Scientist: The target is a HEPN domain-containing protein: MSPALQKLLEERKIMRIRRDPALVAKEVAAAKADLKDAKESLALKKSKWATIQGYYAMFHSARALLHEKGFREKSHHALLVAVRELYASEIERSLMQEFEHGMYLRQEADYGLKFSERGAQDVIETAEKMLERTKAVLKLK

The starting binder is a nanobody: QLQLVESGGGLVQAGGSMRLSCAASRNIEDYIVGWHRQAPGKQRELVAKIFILSTRYADSVKGRFTISRDNTKNTVYLQMNSLKVEDTAVYYCAAQEFFSTPKYWGQGTQVTVSS

Predicted complex (target, then binder):
Amino acid sequence: MSPALQKLLEERKIMRIRRDPALVAKEVAAAKADLKDAKESLALKKSKWATIQGYYAMFHSARALLHEKGFREKSHHALLVAVRELYASEIERSLMQEFEHGMYLRQEADYGLKFSERGAQDVIETAEKMLERTKAVLKLK
Amino acid sequence: QLQLVESGGGLVQAGGSMRLSCAASRNIEDYIVGWHRQAPGKQRELVAKIFILSTRYADSVKGRFTISRDNTKNTVYLQMNSLKVEDTAVYYCAAQEFFSTPKYWGQGTQVTVSS
């Protein structure tokens, strides 16, 4: 177990749970639905909503991966770190950096009221990559 | 309860280099840490942020400034190269959590770039 993952467990920022394939499937379905909604919002020029929805598509993809390993997160930060540590050999570090950037873009859309069509497009593109990688890791079609 | 102390500022000639340090009173590994600057008569502006996995820079400093982190020393650095007179400002270190605004601020360190 990596030092970063051990620290998250010790600080109770993630918790072990019984692995449940139904929960994993539910998170993947949520990621697909949020990605679809994000694309629709962008097509309507609703860049704020597209950014937020695209981020949650990433979030649900990451959460599916975490639940597959029998963990539950207590924060978005803990989710990011845990998935990076648990899937270092299956998911590129650069894709995890894109996920983190999506968190930043979502924060700016909500708190800073700063968003753009380009930012929304970037978030949706990352969400697509994360969902495809998640389906590949979980061996789903 | 998190204290941040900046150091490393001073006078430097244009084209020169300088490294700022932000020492934290405890572990800041889980925080987003940013450098902000404020020139006389101007609003404070973001210069650079270091996240858990990535960094972000203001357009005016891209390619010249590098933010980095040493978690063993609870310290964040700002390496400033190819300094310009317009980089003259008080530089502040700030820490925040995700989905939050900066919560903890240092007192600042003066950087003066002379031609």
């Amino acid at each position: 177990m990596s030092p970063a993952l051990q620290k998250l467990l010790e600080e109770r920022k993630i918790m072990r749970i019984r692995r449940d394939p139904a929960l994993v499937a539910k998170e993947v379905a949520a990621a697909k639905a949020d990605l679809k909604d994000a694309k629709e919002s962008l097509a309507l020029k609703k860049s704020k909503w597209a950014t937020i929805q695209g981020y949650y598509a990433m979030f649900h993809s990451a959460r599916a991966l975490l639940h597959e390993k029998g963990f539950r997160e207590k924060s978005h930060h803990a989710l990011l770190v845990a998935v990076r540590e648990l899937y270092a050999s299956e998911i590129e570090r650069s894709l995890m950096q894109e996920f983190e950037h999506g968190m930043y873009l979502r924060q700016e859309a909500d708190y800073g009221l700063k968003f753009s069509e380009r930012g929304a497009q970037d978030v949706i593109e990352t969400a697509e990559k994360m969902l495809e990688r998640t389906k590949a890791v979980l061996k789903l079609k | 309860q998190l204290q941040l102390v900046e150091s490393g500022g001073g006078l430097v000639q244009a084209g020169g280099s300088m490294r700022l340090s932000c020492a934290a009173s405890r572990n800041i590994e889980d925080y987003i840490v940013g450098w902000h600057r404020q020139a006389p008569g101007k609003q404070r502006e973001l210069v650079a942020k270091i996240f858990i996995l990535s960094t972000r820079y203001a357009d005016s400093v891209k390619g010249r400034f590098t933010i980095s982190r040493d978690n063993t020393k609870n310290t964040v650095y700002l390496q400033m190269n190819s300094l310009k007179v317009e980089d003259t400002a008080v530089y502040y270190c700030a820490a925040q959590e995700f989905f939050s605004t900066p919560k903890y601020w240092g007192q600042g360190t003066q950087v003066t770039v002379s031609s």

Where do they meet?

Colleague: On a mostly helical surface. Binder CDR1 lies near target K7, K13 and H77; CDR2 near target L80, Q97, E100 and Y104; and CDR3 near target Y55, M103, Q107 and Y111. Numbering is sequential along each chain, not by an antibody scheme. All structures and binding outcomes here are computed, and none is measured.

Scientist: The first trial is L to F at position 53. Would you keep it or drop it?

Colleague: Keep it; predicted binding improves. This CDR2 residue still rests against target L80, R84, M96, Q97 and E100, retains its backbone hydrogen bonds, and now reaches target R93. The larger ring probably covers their hydrocarbon portions more fully.

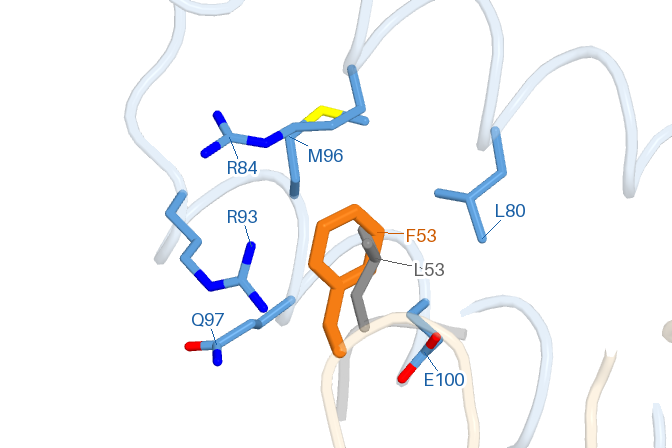
L to F at position 53, old side chain gray and new orange, with target L80, R84, R93, M96, Q97 and E100 in blue. Each close-up shows one of several predicted models, with close polar atoms joined by dashes; the text goes by what most predictions agree on, which may be fewer bonds.

Scientist: In what direction would adding I to T at 52, R to I at 56 and F to W at 98 move binding?

Colleague: Upward, by prediction, so all three carry forward. T52 keeps a backbone hydrogen bond to target E100. I56 stays against target Y104 but loses arginine's bond to target H101. W98 contacts target H77, E100, M103 and Y104, giving up L80 and a backbone bond to H77. These contacts don't explain the gain, and no substitution can be credited alone.

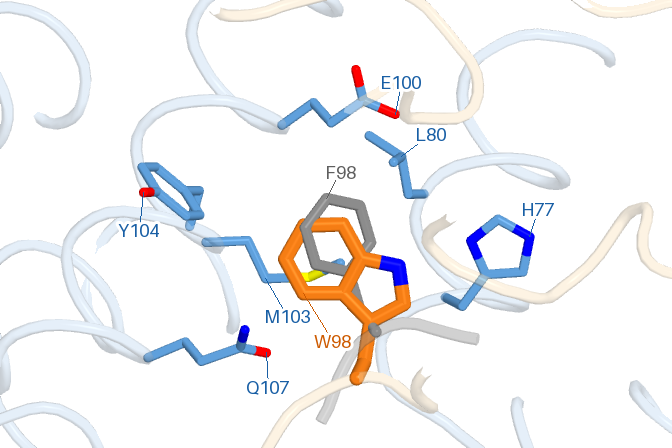
F to W at position 98, with target H77, E100, M103 and Y104.

Scientist: Is F to R at 53, F to L at 99 and S to R at 100 a gain or a loss?

Colleague: Seemingly a large loss, with no reliable pose predicted. In the running best, F53 lies against target R84 and F99 against target R106 and its neighbours, while S100 only grazes target Q107. Removing both rings and adding positive charge near arginines may be responsible.

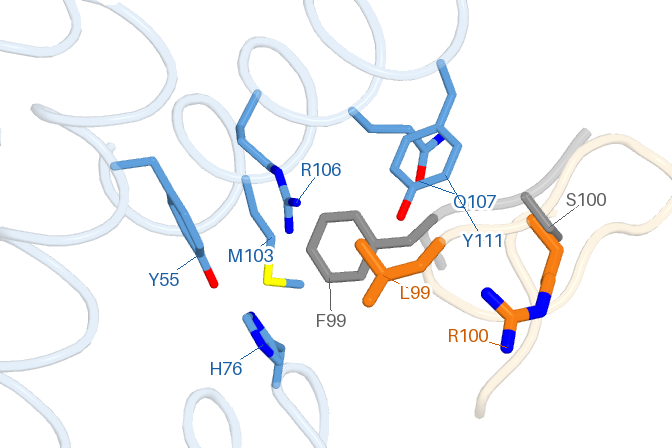
F to L at 99 and S to R at 100, overlaid on the earlier pose, with target Y55, R106, Q107 and Y111.

Scientist: Would you keep D to F at 30, I to M at 56 and F to Y at 99?

Colleague: Drop them; modelled binding suffers. F30 still touches target H77 and escapes the like charge of target E11, but forfeits the salt bridge to target K13. M56 stays on target Y104. Y99 gains a hydrogen bond to target H76 while losing target Y55 and M103, so its hydroxyl may displace the ring, though the blame can't be isolated.

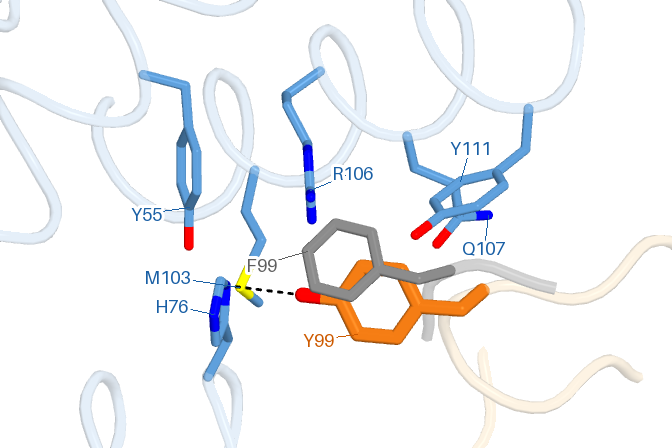
F to Y at position 99, with target Y55, H76, M103 and Y111.

Scientist: Which way does binding go with T to F at 52, F to R at 53 and F to D at 99?

Colleague: Sharply downward in the prediction, which offers no trustworthy placement. The running best has T52 bonded through its backbone to target E100 and both phenylalanines well packed. Burying charges in place of those rings is probably costly, and a bulky F52 might crowd the loop.

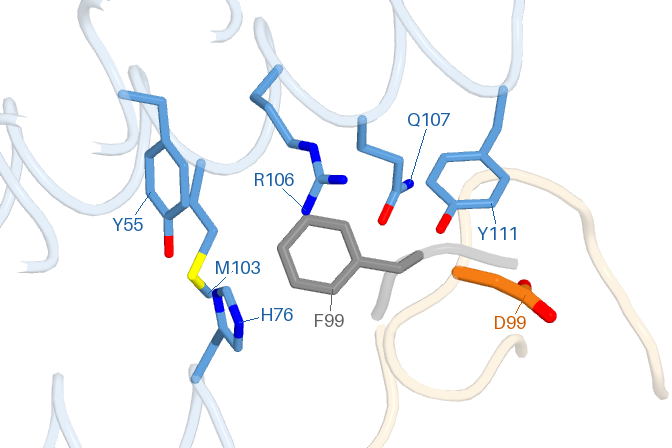
F to D at position 99, overlaid on the earlier pose, with target Y55, M103, R106 and Y111.

Scientist: Is I to L at position 32 a gain or a loss?

Colleague: Seemingly neither; a computed wash, so I32 stays. Leucine settles against target Q107, which isoleucine merely brushes, but binder F53 loses target Q97 and binder W98 loses target E100. The small changes may cancel.

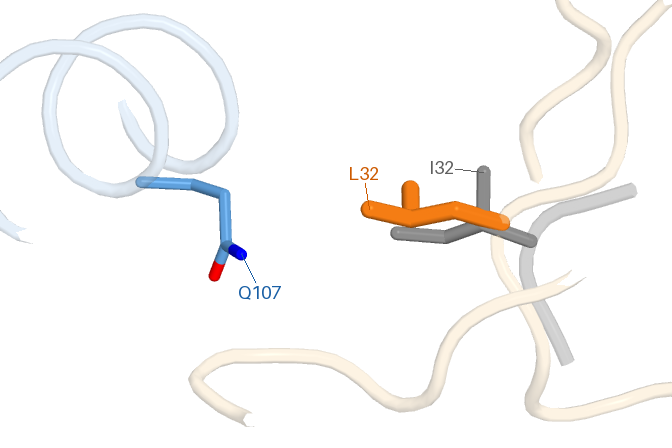
I to L at position 32, with target Q107.

Scientist: Keep or drop F to A at position 53?

Colleague: Drop it; expected binding weakens. The ring's contacts with target L80, R84 and Q97 vanish, and alanine hardly reaches target E100. Binder T52 also loses its backbone bond to that glutamate, while binder K49 and F51 pick up target E108. The ring apparently holds CDR2 in place.

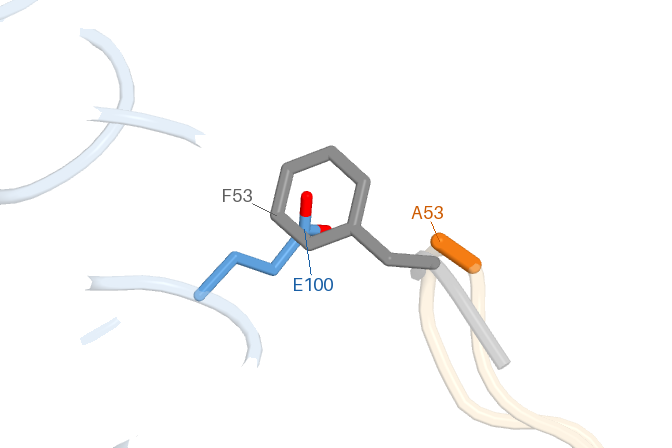
F to A at position 53, the old binder overlaid on the new pose, with target E100.

Scientist: In what direction would F to H at position 99 move binding?

Colleague: Downward, as modelled. Histidine preserves the backbone hydrogen bond to target Q107 but loses the packing against target Y55, H76, M103, R106, Q107 and Y111. A smaller, more polar ring seems a poor match for this partly aromatic pocket.

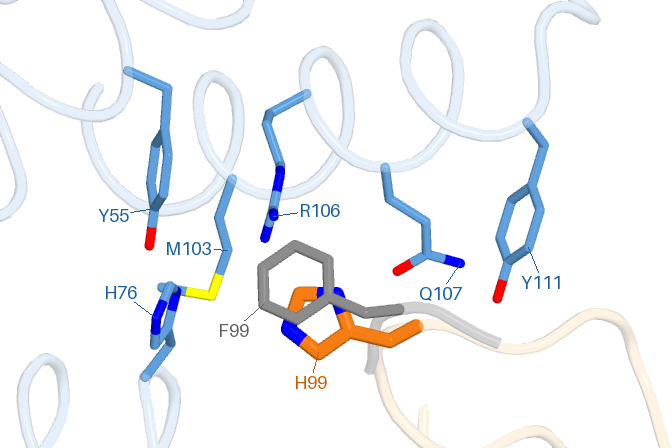
F to H at position 99, with target Y55, H76, Q107 and Y111.

Scientist: And F to V at position 99, gain or loss?

Colleague: A predicted loss. The backbone bond survives, but the pocket contacts go again, and binder W98 loses target Y104. Valine is nonpolar yet short, suggesting that this position needs reach as well as hydrophobicity.

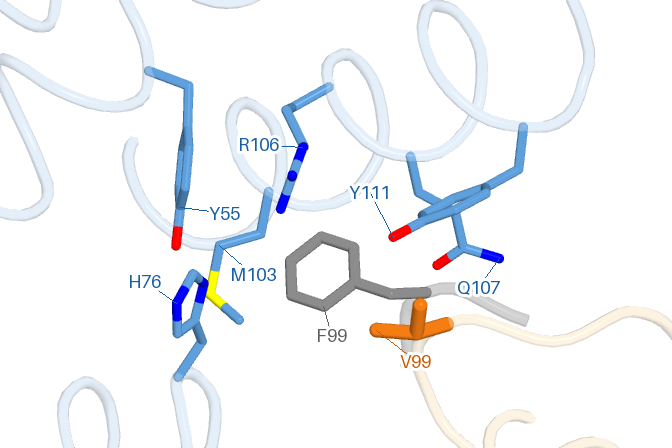
F to V at position 99, with target Y55, M103, Q107 and Y111.

Scientist: Would you keep T to H at 52 with W to Q at 98?

Colleague: Drop them; computed binding suffers greatly, and no dependable pose emerges. Glutamine probably can't replace tryptophan's broad face against target H77, E100, M103 and Y104. Histidine may also fit badly where T52 bonds to target E100, and this trial can't separate the two.

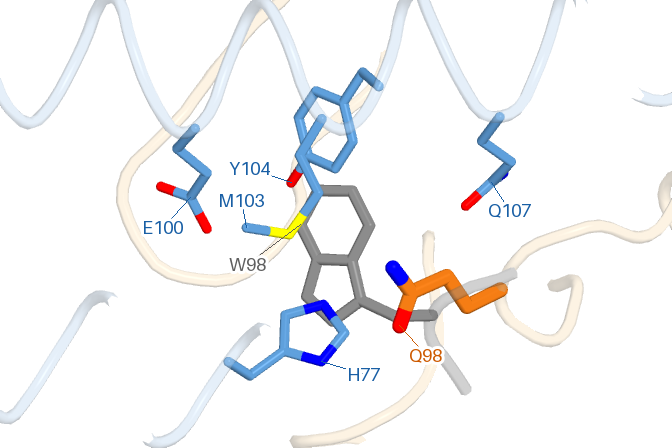
W to Q at position 98, with target H77, E100, M103 and Y104.

Scientist: Where would F to M at position 51 take binding?

Colleague: Upward, by prediction, making this the running best. Methionine touches target E100 and Y104 just as phenylalanine does, but binder K49 now leans on that tyrosine and hydrogen-bonds to it. The flexible chain may leave the lysine room to approach.

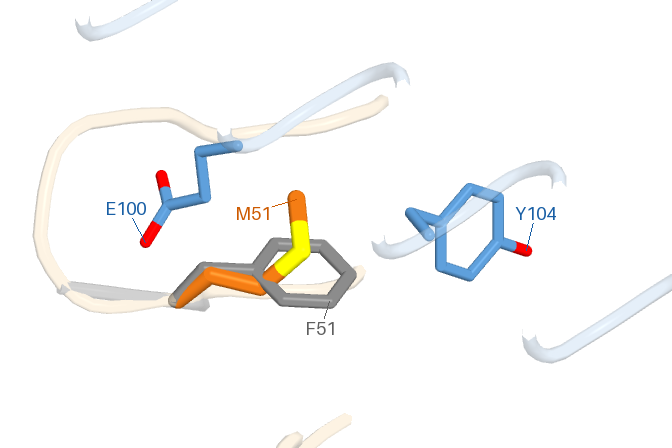
F to M at position 51, with target E100 and Y104.

Scientist: Is T to V at 52, F to I at 53 and W to F at 98 a gain or a loss?

Colleague: Seemingly a loss in modelled binding. V52 trades a hydrogen bond to target H77 for nonpolar contact with H77 and L80. I53 exchanges target R84 for M96, and F98 lacks tryptophan's contacts with target H77 and Y104. Binder K49 also loses its hydrogen bond. Smaller side chains and fewer polar links could both contribute.

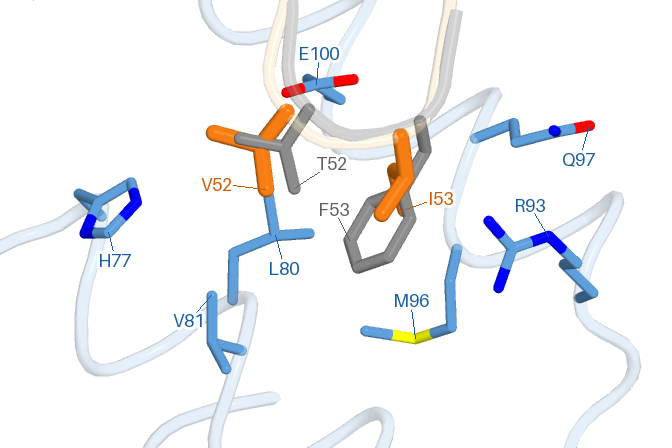
F to I at 53 and T to V at 52, with target H77, L80, M96, Q97 and E100.

Scientist: Keep or drop E to D at 29 with S to V at 54?

Colleague: Keep both; predicted binding improves. D29 retains the salt bridge to target K7 and adds a backbone bond to target H77, though binder D30 loses its bridge to target K13. V54 surrenders serine's side-chain bond to target E100 but nestles against target Q97 and E100, while binder T52 gains a bond to that glutamate. Either substitution could drive the gain.

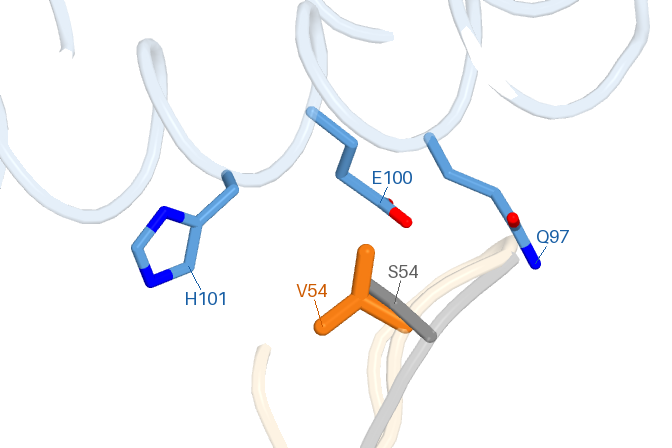
S to V at position 54, with target Q97, E100 and H101.

Scientist: Which way would M to Y at 51, F to N at 53 and S to Q at 100 move binding?

Colleague: Steeply downward, as computed. Y51 leaves target E100 for target Q107 and E108, still touching Y104. N53 loses the ring's packing and only skims target E100, while Q100 loses the backbone bond to target Q107. The shift resembles that with alanine at 53, so CDR2 may again have lost its anchor.

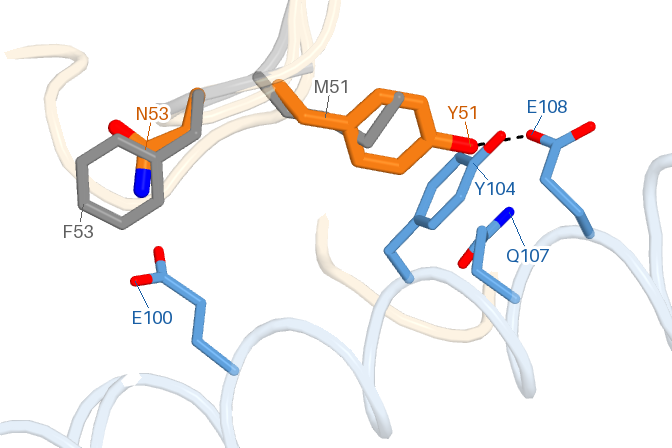
F to N at 53 and M to Y at 51, the old binder overlaid on the new pose, with target E100, Y104, Q107 and E108.

Scientist: Is D to G at position 29 a gain or a loss?

Colleague: Seemingly a wash in predicted binding, so D29 stays. Glycine loses the salt bridge to target K7 and the backbone bond to target H77, but binder D30 regains its bridge to target K13, perhaps compensating.

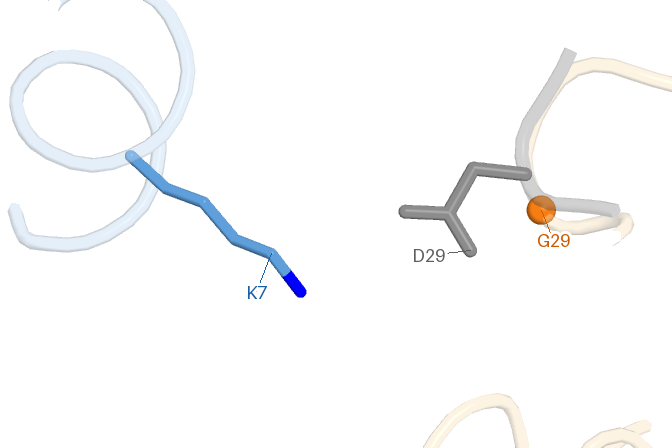
D to G at position 29, with target K7.

Scientist: Which design is best overall?

Colleague: The one carrying D29, M51, T52, F53, V54, I56 and W98. Its interface is confidently modelled, and it is predicted to bind far better than the start: QLQLVESGGGLVQAGGSMRLSCAASRNIDDYIVGWHRQAPGKQRELVAKIMTFVTIYADSVKGRFTISRDNTKNTVYLQMNSLKVEDTAVYYCAAQEWFSTPKYWGQGTQVTVSS

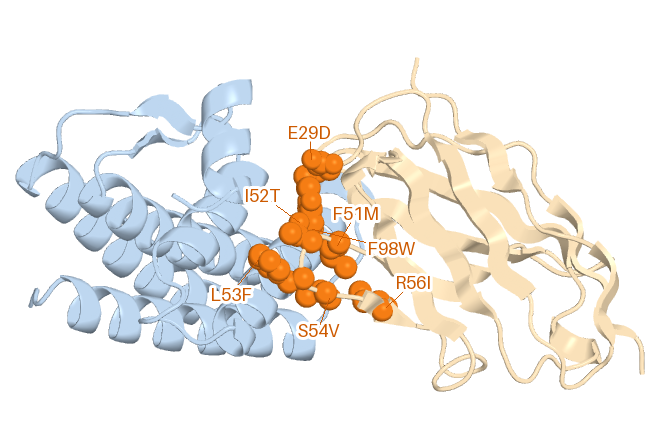
The final complex, target pale blue and binder pale orange, with side chains that differ from the start as orange spheres.

Scientist: What does this target want from a binder?

Colleague: The predictions favor aromatic anchors. Binder F53 covers target L80, R84, Q97 and E100, and binder F99 fills the pocket formed by target Y55, H76, M103, R106, Q107 and Y111. Single substitutions support both. Binder W98, spanning target H77 and Y104, also looks favorable, though it only ever changes alongside other residues.

Around them, the predictions favor flexible M51 and, less certainly, small polar T52 and nonpolar V54 and I56, with backbone hydrogen bonds to target E100 and Q107. Binder positions 29 and 32 tolerate the changes tried. The predictions argue against shrinking either phenylalanine, and every variant placing a polar or charged side chain at binder 53, 98 or 99 fares worse.